# Side-chain swaps in a minibinder for a sigma-24 subunit

The surface this binder covers is mostly helical, with aromatic and aliphatic side chains lying among positively charged lysines and arginines. It belongs to our target, an ECF-subfamily RNA polymerase sigma-24 subunit from Odoribacteraceae.

The target sequence: MNKEILFEDIRCGNLSAFEALFRQYYPSMCVIAGKLVANREVAEDIVQDVFIRLWEKKAEYDKIPDFRTFLYVAVRNLCYNYLRDKKKTIDFSQIELSDKQLSFQEQLIQEETYRLISNAIAELPVQSGKIMRLALEGKQNKEISEILGIAVTTVKTLKYNALKMLKNSLKGYFPVLLYILFRKK

The starting 64-residue minibinder: MSREDLRLLAIYVIGSQPGPLFGGKITEKEVKKYAKIVQKEFPGADKKEVEEIIRELFEEMNNF

The two are predicted to dock like this:
Amino acid sequence: MNKEILFEDIRCGNLSAFEALFRQYYPSMCVIAGKLVANREVAEDIVQDVFIRLWEKKAEYDKIPDFRTFLYVAVRNLCYNYLRDKKKTIDFSQIELSDKQLSFQEQLIQEETYRLISNAIAELPVQSGKIMRLALEGKQNKEISEILGIAVTTVKTLKYNALKMLKNSLKGYFPVLLYILFRKK
Amino acid sequence: MSREDLRLLAIYVIGSQPGPLFGGKITEKEVKKYAKIVQKEFPGADKKEVEEIIRELFEEMNNF
């Protein structure tokens, strides 16, 4: 069940397979679209449109060997189309979008995605869960070591094991977790 | 496409692929595998830059 969504199942109209694809990739694609268009409502609409188009036109595709690449290309293309059309519609306010864009991306990640990540972390062994929460706050290994009273090497080991468990439990949300952990502040 | 956009895409590619998580295995084979996926999406991206970004992410994850 982990990585085994087959396009042929979706092509044949298997709704459970399509729902699994949506759950696996929708949050990651919303983060990417949000980065590109800097408008939460538009980013969500674009990503939803990509999935709707896939479902409606599933019989027209010969095969989709890599869902992640297919979805990314479709999302990127629609984002660029939006930006091109927006440029024609908005004459003088376009220069100010970059600051608002950063805030919008944080909003896209926040509520539902953080809740799902938090729930997955709550299922980790207690010490690993504490380490991951501190890491999400931006704490470095040395700071975590000092706060928890454990060796830095122990922090690294437990962190690695936690990421292995979270990769399995978060599936399509795992790239979003990595983005949060490795984003620049 | 900026270096930050390439970094975001590389994070997405690395997190989406099946296989071993970082921290136990860092190989040039894995770096080139992920770089190939990124370059397929963005053929104009500099090969050296993409590989560099992926190595940086591997190191950050292992020291993370």

Every structure and binding outcome here is computed, not measured. At each step, a script makes one or more swaps in the parent sequence, the best binder so far.

## Aspartate 5 to glutamate

How would you describe the impact of aspartate 5 to glutamate on binding? Strongly positive, the prediction says.

Asp5, in the binder's first helix, only grazes target Lys35. Glu5 forms a salt bridge with target Arg76 and hydrogen-bonds to target Tyr72 and Tyr80. The extra methylene plausibly brings the same charge within reach of better partners, though the whole binder also shifts. This becomes the parent sequence.

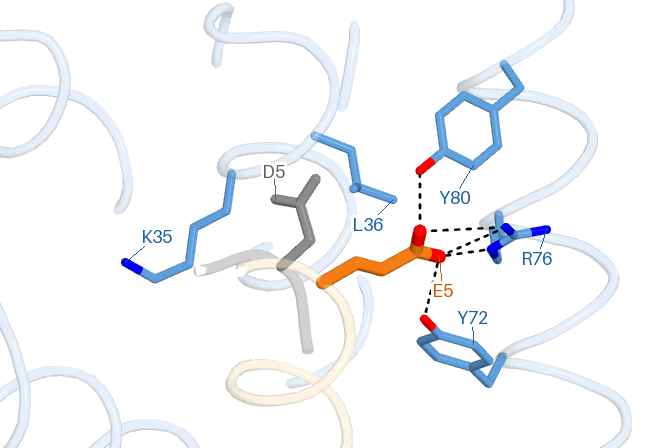
Aspartate 5 (gray) to glutamate (orange), with target Lys35, Tyr72, Arg76 and Tyr80 in blue. Throughout, dashed lines are the polar contacts of just the one model drawn; the text counts only contacts that most of the models share.

## Arginine 7 to histidine

How does arginine 7 to histidine change affinity for the target? It is predicted to lower it.

In the binder's first helix, Arg7 hydrogen-bonds to the backbone of target Phe182. Histidine rests against target Lys184 instead, perhaps too short to supply that bond. Arginine stays.

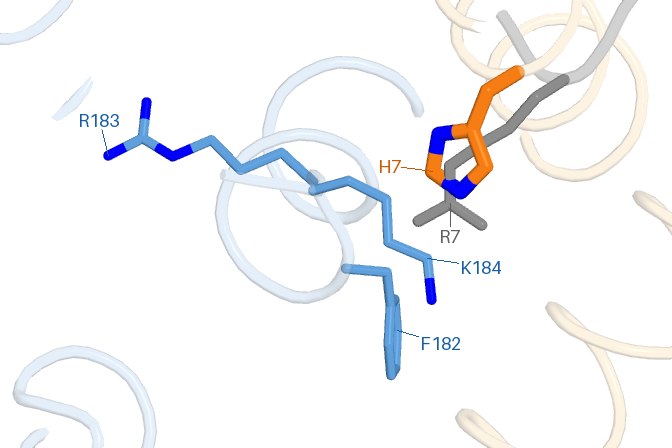
Arginine 7 to histidine, beside target Phe182, Arg183 and Lys184.

## Phenylalanine 42 to tyrosine

Is phenylalanine 42 to tyrosine expected to enhance or reduce affinity? It is expected to reduce it sharply.

Phe42, in a binder loop, lies against target Thr69 and Tyr72. Tyrosine finds no lasting contact, the pose shifts, and binder Glu5 loses its salt bridge. The added hydroxyl may be hard to accommodate where a plain ring fits. Phenylalanine is kept.

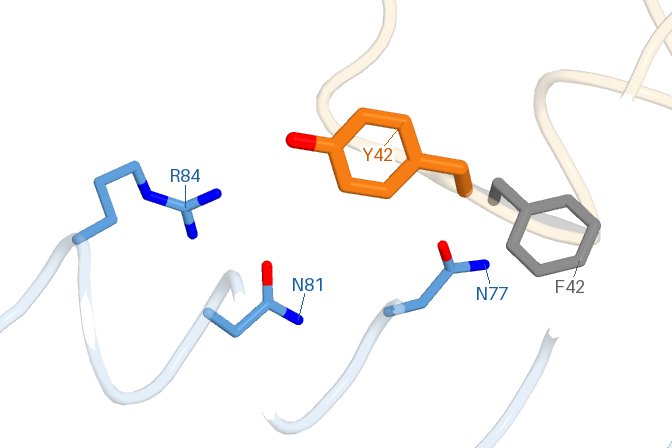
Phenylalanine 42 to tyrosine, overlaid in the new pose near target Asn77, Asn81 and Arg84.

## Swaps at 22, 49, 61 and 64

What is the combined impact of phenylalanine 22 to serine, glutamate 49 to leucine, methionine 61 to isoleucine and phenylalanine 64 to glutamine? Positive, by prediction.

At the binder's tip, Phe64 leans on target Leu181 and Phe182. Gln64 trades that packing for hydrogen bonds to target Asn141 and the Leu181 backbone. In a binder loop, Ser22 replaces ring packing on target Tyr160 with a hydrogen bond from its own backbone.

In the binder's third helix, Ile61 keeps methionine's contact with target Phe182 but drops Tyr160 and Leu163, while position 49 has no steady contact before or after. All four swaps carry forward, and none can be credited alone.

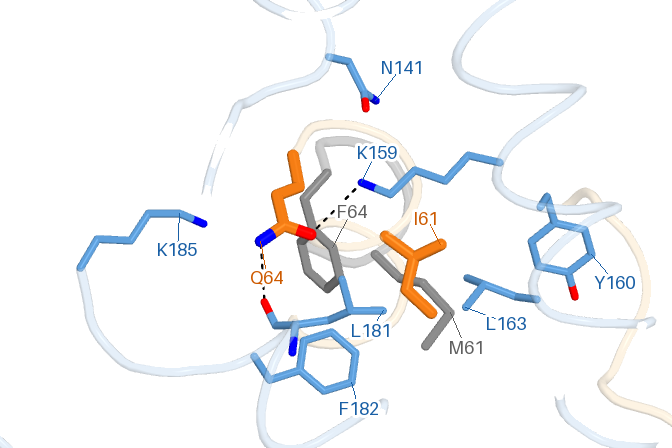
Phenylalanine 64 to glutamine and methionine 61 to isoleucine, with target Asn141, Tyr160, Leu181 and Phe182.

## Tyrosine 12 to glutamate

What does tyrosine 12 to glutamate do to affinity? Predicted affinity falls steeply.

From the binder's first helix, Tyr12 nestles among target Met29, Ile32, Arg68 and Tyr72 and hydrogen-bonds to the Arg68 backbone. Glutamate gains a salt bridge to that arginine and a hydrogen bond to target Ser28, but these apparently cannot repay the lost hydrophobic packing. Tyrosine remains.

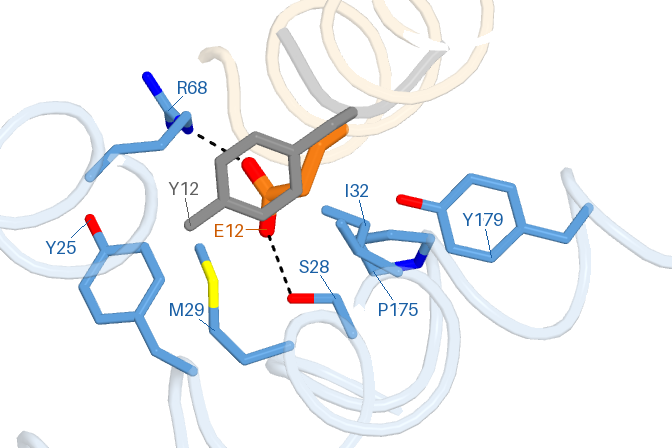
Tyrosine 12 to glutamate, among target Ser28, Met29, Ile32 and Arg68.

## Leucine 21 to arginine

Should leucine 21 to arginine enhance affinity or reduce it? A large reduction is expected.

The binder's loop residue Leu21 sits against target Tyr160, Leu163, Lys164 and Lys167, whereas arginine merely brushes Tyr160. Lysine's hydrocarbon stem can pack with leucine, but its charged end probably repels arginine. The swap is dropped.

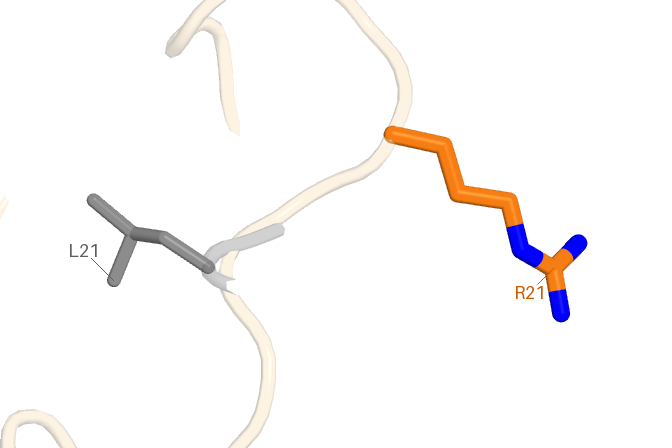
Leucine 21 to arginine, overlaid in the new pose with no target residue near enough to draw.

## Asparagine 62 to lysine

How would you describe the effect of asparagine 62 to lysine on binding? Positive, according to the model.

Asn62, in the binder's third helix, hydrogen-bonds through its backbone to target Asn141. Lysine instead lies against target Tyr160, whose ring may suit its long stem. Elsewhere, binder Ile14 and Gln17 gain hydrogen bonds to target Lys167 and Asp66, respectively, so the benefit could be partly indirect. Lys62 joins the parent sequence.

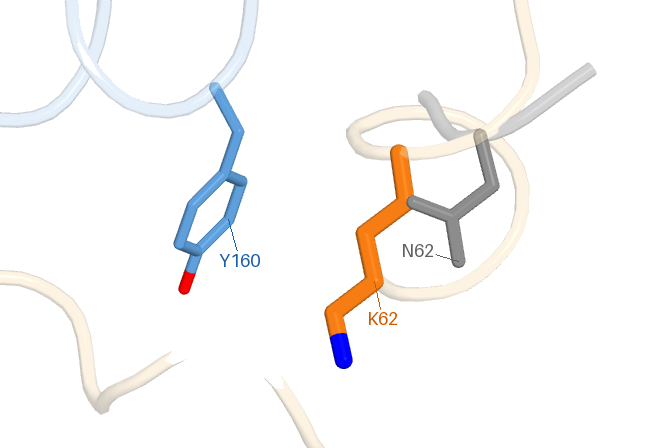
Asparagine 62 to lysine, beside target Tyr160.

## Glycine 15 to valine

How does glycine 15 to valine change affinity? It is predicted to lower it greatly.

Gly15, in the binder's first helix, skims a target patch that includes Phe174, Pro175 and Leu178. The valine variant has no reliable pose to inspect, but a branched side chain may crowd a spot where glycine lets the helix come close. Glycine stays.

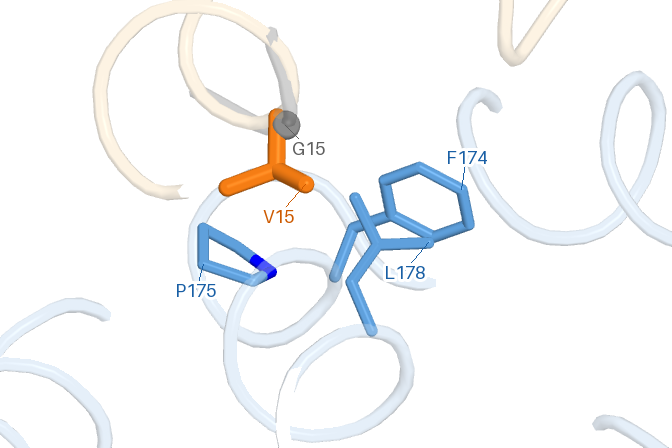
Glycine 15 to valine, overlaid on the earlier pose with target Phe174, Pro175 and Leu178.

## Serine 16 to tyrosine

Is serine 16 to tyrosine expected to be affinity-enhancing or affinity-reducing? Expected to be strongly reducing.

Ser16 ends the binder's first helix, touching target Arg68 and bonding to it through the backbone. Tyrosine reaches further, to target Gln24, Tyr25, Ser28 and Pro175, but binder Ile14 and Gln17 lose their recently gained hydrogen bonds. Making room for the ring may unsettle its neighbors. Serine is retained.

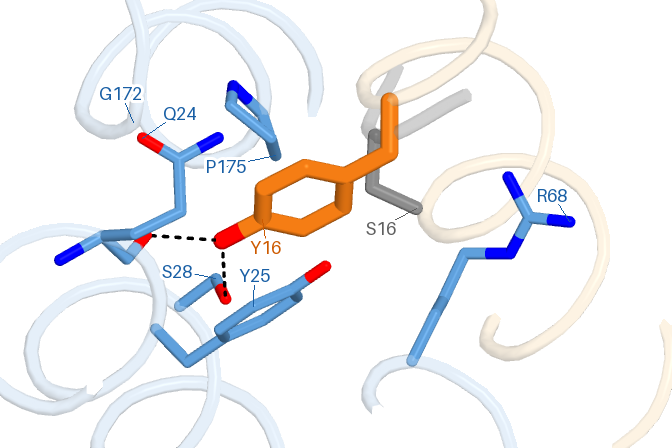
Serine 16 to tyrosine, with target Gln24, Tyr25, Ser28, Arg68 and Pro175.

## Glutamate 5 to valine

What impact does glutamate 5 to valine have on binding? A very negative one, as modelled.

Binder Glu5 now touches target Leu36, pairs with Arg76 and hydrogen-bonds to Tyr80. Valine can make neither polar interaction, which may be why the model cannot place this variant with confidence. Glutamate stays.

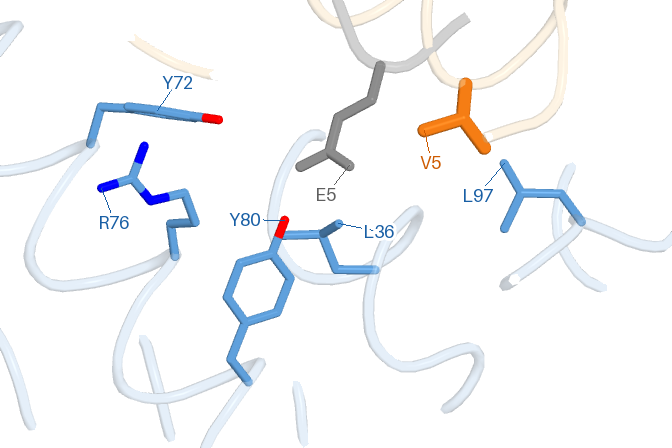
Glutamate 5 to valine, near target Leu36, Arg76 and Tyr80.

## Glutamate 5 to leucine

How does glutamate 5 to leucine alter affinity? Computed affinity drops a long way.

Leucine is longer than valine and might suit target Leu36, yet it too yields no dependable pose. Aspartate has the charge without the length, and leucine has bulk without charge, so target Arg76 and Tyr80 seem to call for both charge and reach. The parent sequence is unchanged.

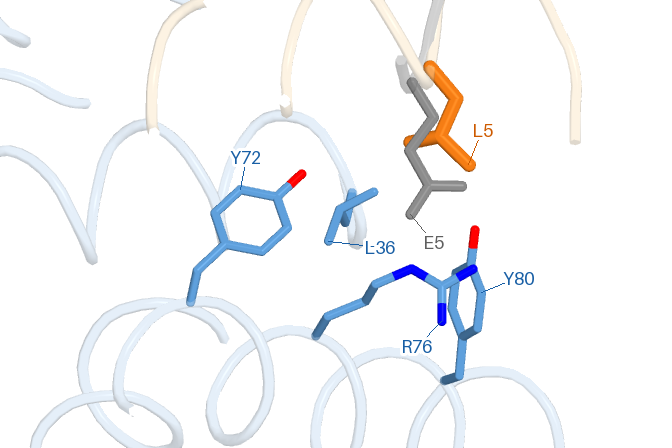
Glutamate 5 to leucine, overlaid on the earlier pose with target Leu36, Arg76 and Tyr80.

## Swaps at 14, 21, 57 and 60

Together, should isoleucine 14 to valine, leucine 21 to phenylalanine, leucine 57 to tyrosine and glutamate 60 to aspartate enhance or reduce affinity? A steep reduction is expected.

In the parent sequence, the Ile14 backbone bonds to target Lys167, Leu21 meets target Leu163, Lys164 and Lys167, and the third helix's Leu57 and Glu60 touch target Phe182. The new rings might overfill these sites, but with no trustworthy pose and simultaneous swaps, the cause is unresolved. None is kept.

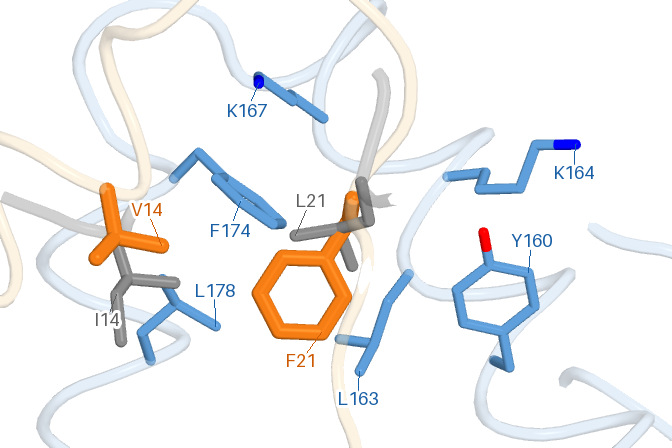
Leucine 21 to phenylalanine and isoleucine 14 to valine, with target Leu163, Lys164 and Lys167.

## Proline 18 to lysine

How would you describe the impact of proline 18 to lysine? Strongly negative for predicted binding.

Pro18, in the loop after the binder's first helix, rests on target Arg68. The variant cannot be placed reliably. Lysine may loosen the loop, bring like charges together, or both. Proline remains.

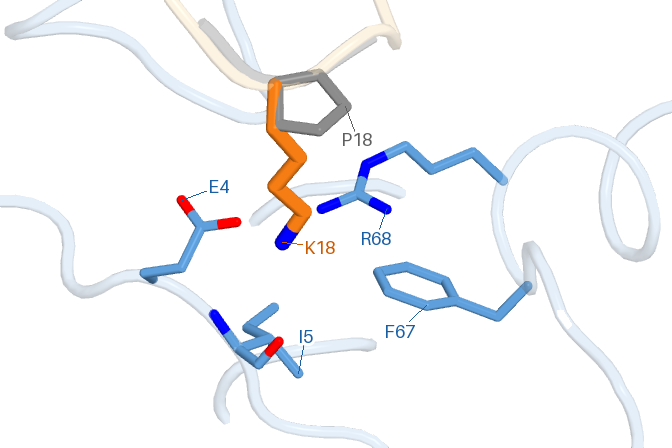
Proline 18 to lysine, overlaid on the earlier pose near target Phe67 and Arg68.

## Swaps at 11, 23, 42 and 57

How do isoleucine 11 to lysine, glycine 23 to lysine, phenylalanine 42 to tyrosine and leucine 57 to isoleucine change affinity? They are predicted to lower it severely.

Binder Ile11 fits against target Leu178, Tyr179 and Phe182, an unlikely home for a charge. The binder's Gly23 backbone bonds to target Tyr160, its Phe42 meets target Tyr72 and Arg76, and its Leu57 touches target Phe182. No convincing pose emerges after the swaps. Tyrosine at 42 already fares poorly alone, so the others' shares are unknown. All are discarded.

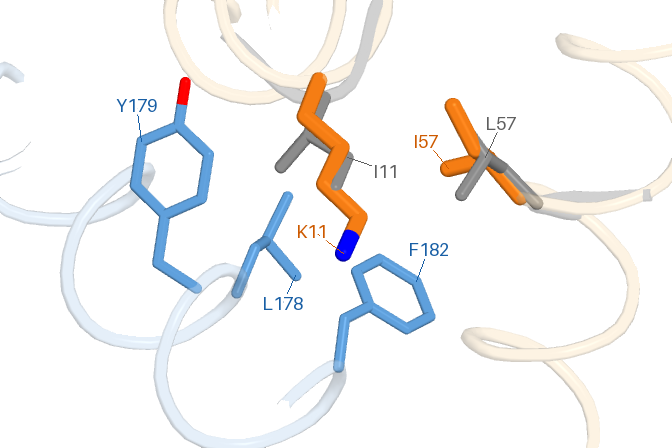
Isoleucine 11 to lysine and leucine 57 to isoleucine, overlaid on the earlier pose with target Leu178, Tyr179 and Phe182.

## Glutamate 60 to threonine

Is glutamate 60 to threonine expected to strengthen or weaken binding? It is expected to weaken it.

Both side chains touch target Phe182 from the binder's third helix, so local contacts do not explain the result. Farther off, binder Glu5 loses contact with target Leu36, and binder Tyr12 with target Pro175. Glutamate is kept.

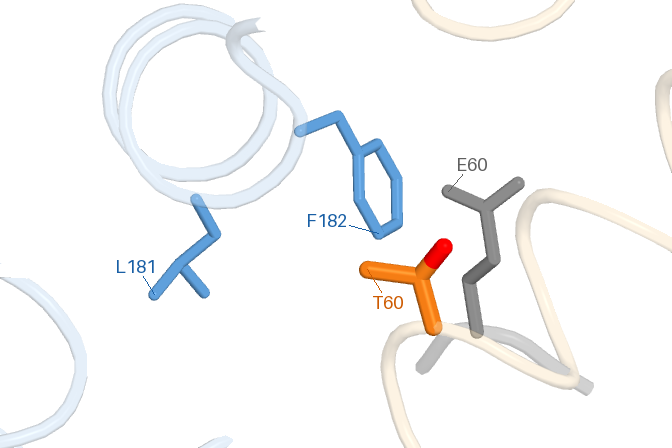
Glutamate 60 to threonine, beside target Leu181 and Phe182.

## Isoleucine 61 to leucine

What is the impact of isoleucine 61 to leucine on binding? Positive, the computation suggests.

Either isomer contacts target Phe182. Leucine gives up target Tyr160, which binder Leu21 picks up, and a backbone hydrogen bond to target Asn141 passes from binder Asn63 to Lys62. Moving the branch away from the backbone may let the third helix settle more comfortably, though the contacts give no clear reason. Leu61 is carried forward.

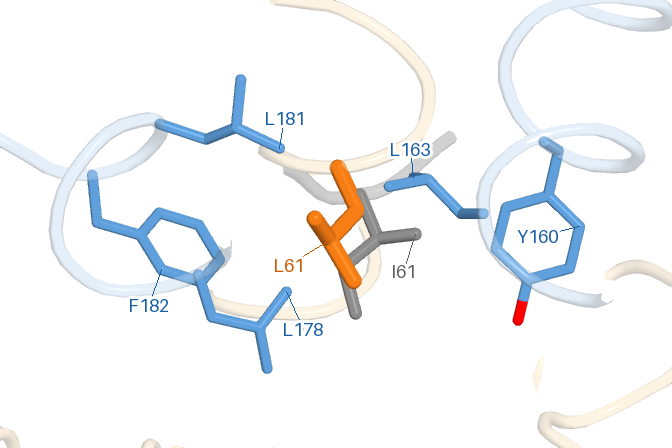
Isoleucine 61 to leucine, with target Tyr160, Leu163 and Phe182.

## The resulting design

That last variant is the best overall, with predicted binding far better than the start's. It carries Glu5, Ser22, Leu49, Leu61, Lys62 and Gln64.

Its sequence: MSREELRLLAIYVIGSQPGPLSGGKITEKEVKKYAKIVQKEFPGADKKLVEEIIRELFEELKNQ

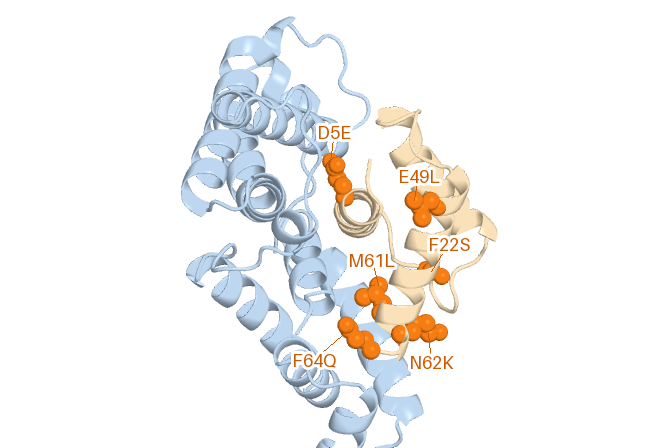
The final complex, with the target pale blue, the binder pale orange and side chains changed from the start as orange spheres.

## What this target wants from a binder

Along the binder's first helix, the predictions favor glutamate at 5 to reach target Arg76 and Tyr80, arginine over histidine at 7, and tyrosine at 12 against target Met29 and Ile32. They prefer small residues at 15 and 16. In the loops, they favor proline at 18, leucine at 21 against target Leu163 and its neighboring lysines, and phenylalanine at 42 against target Tyr72.

Target Phe182 is covered by binder Ile11, Leu57, Glu60 and Leu61, though the first two are never swapped alone. The predictions prefer glutamate to threonine at 60, leucine to isoleucine at 61, and lysine at 62 beside target Tyr160.

They argue against a hydrophobic residue at 5, charges at 12, 18 or 21, extra bulk at 15 or 16, and a hydroxyl on the ring at 42.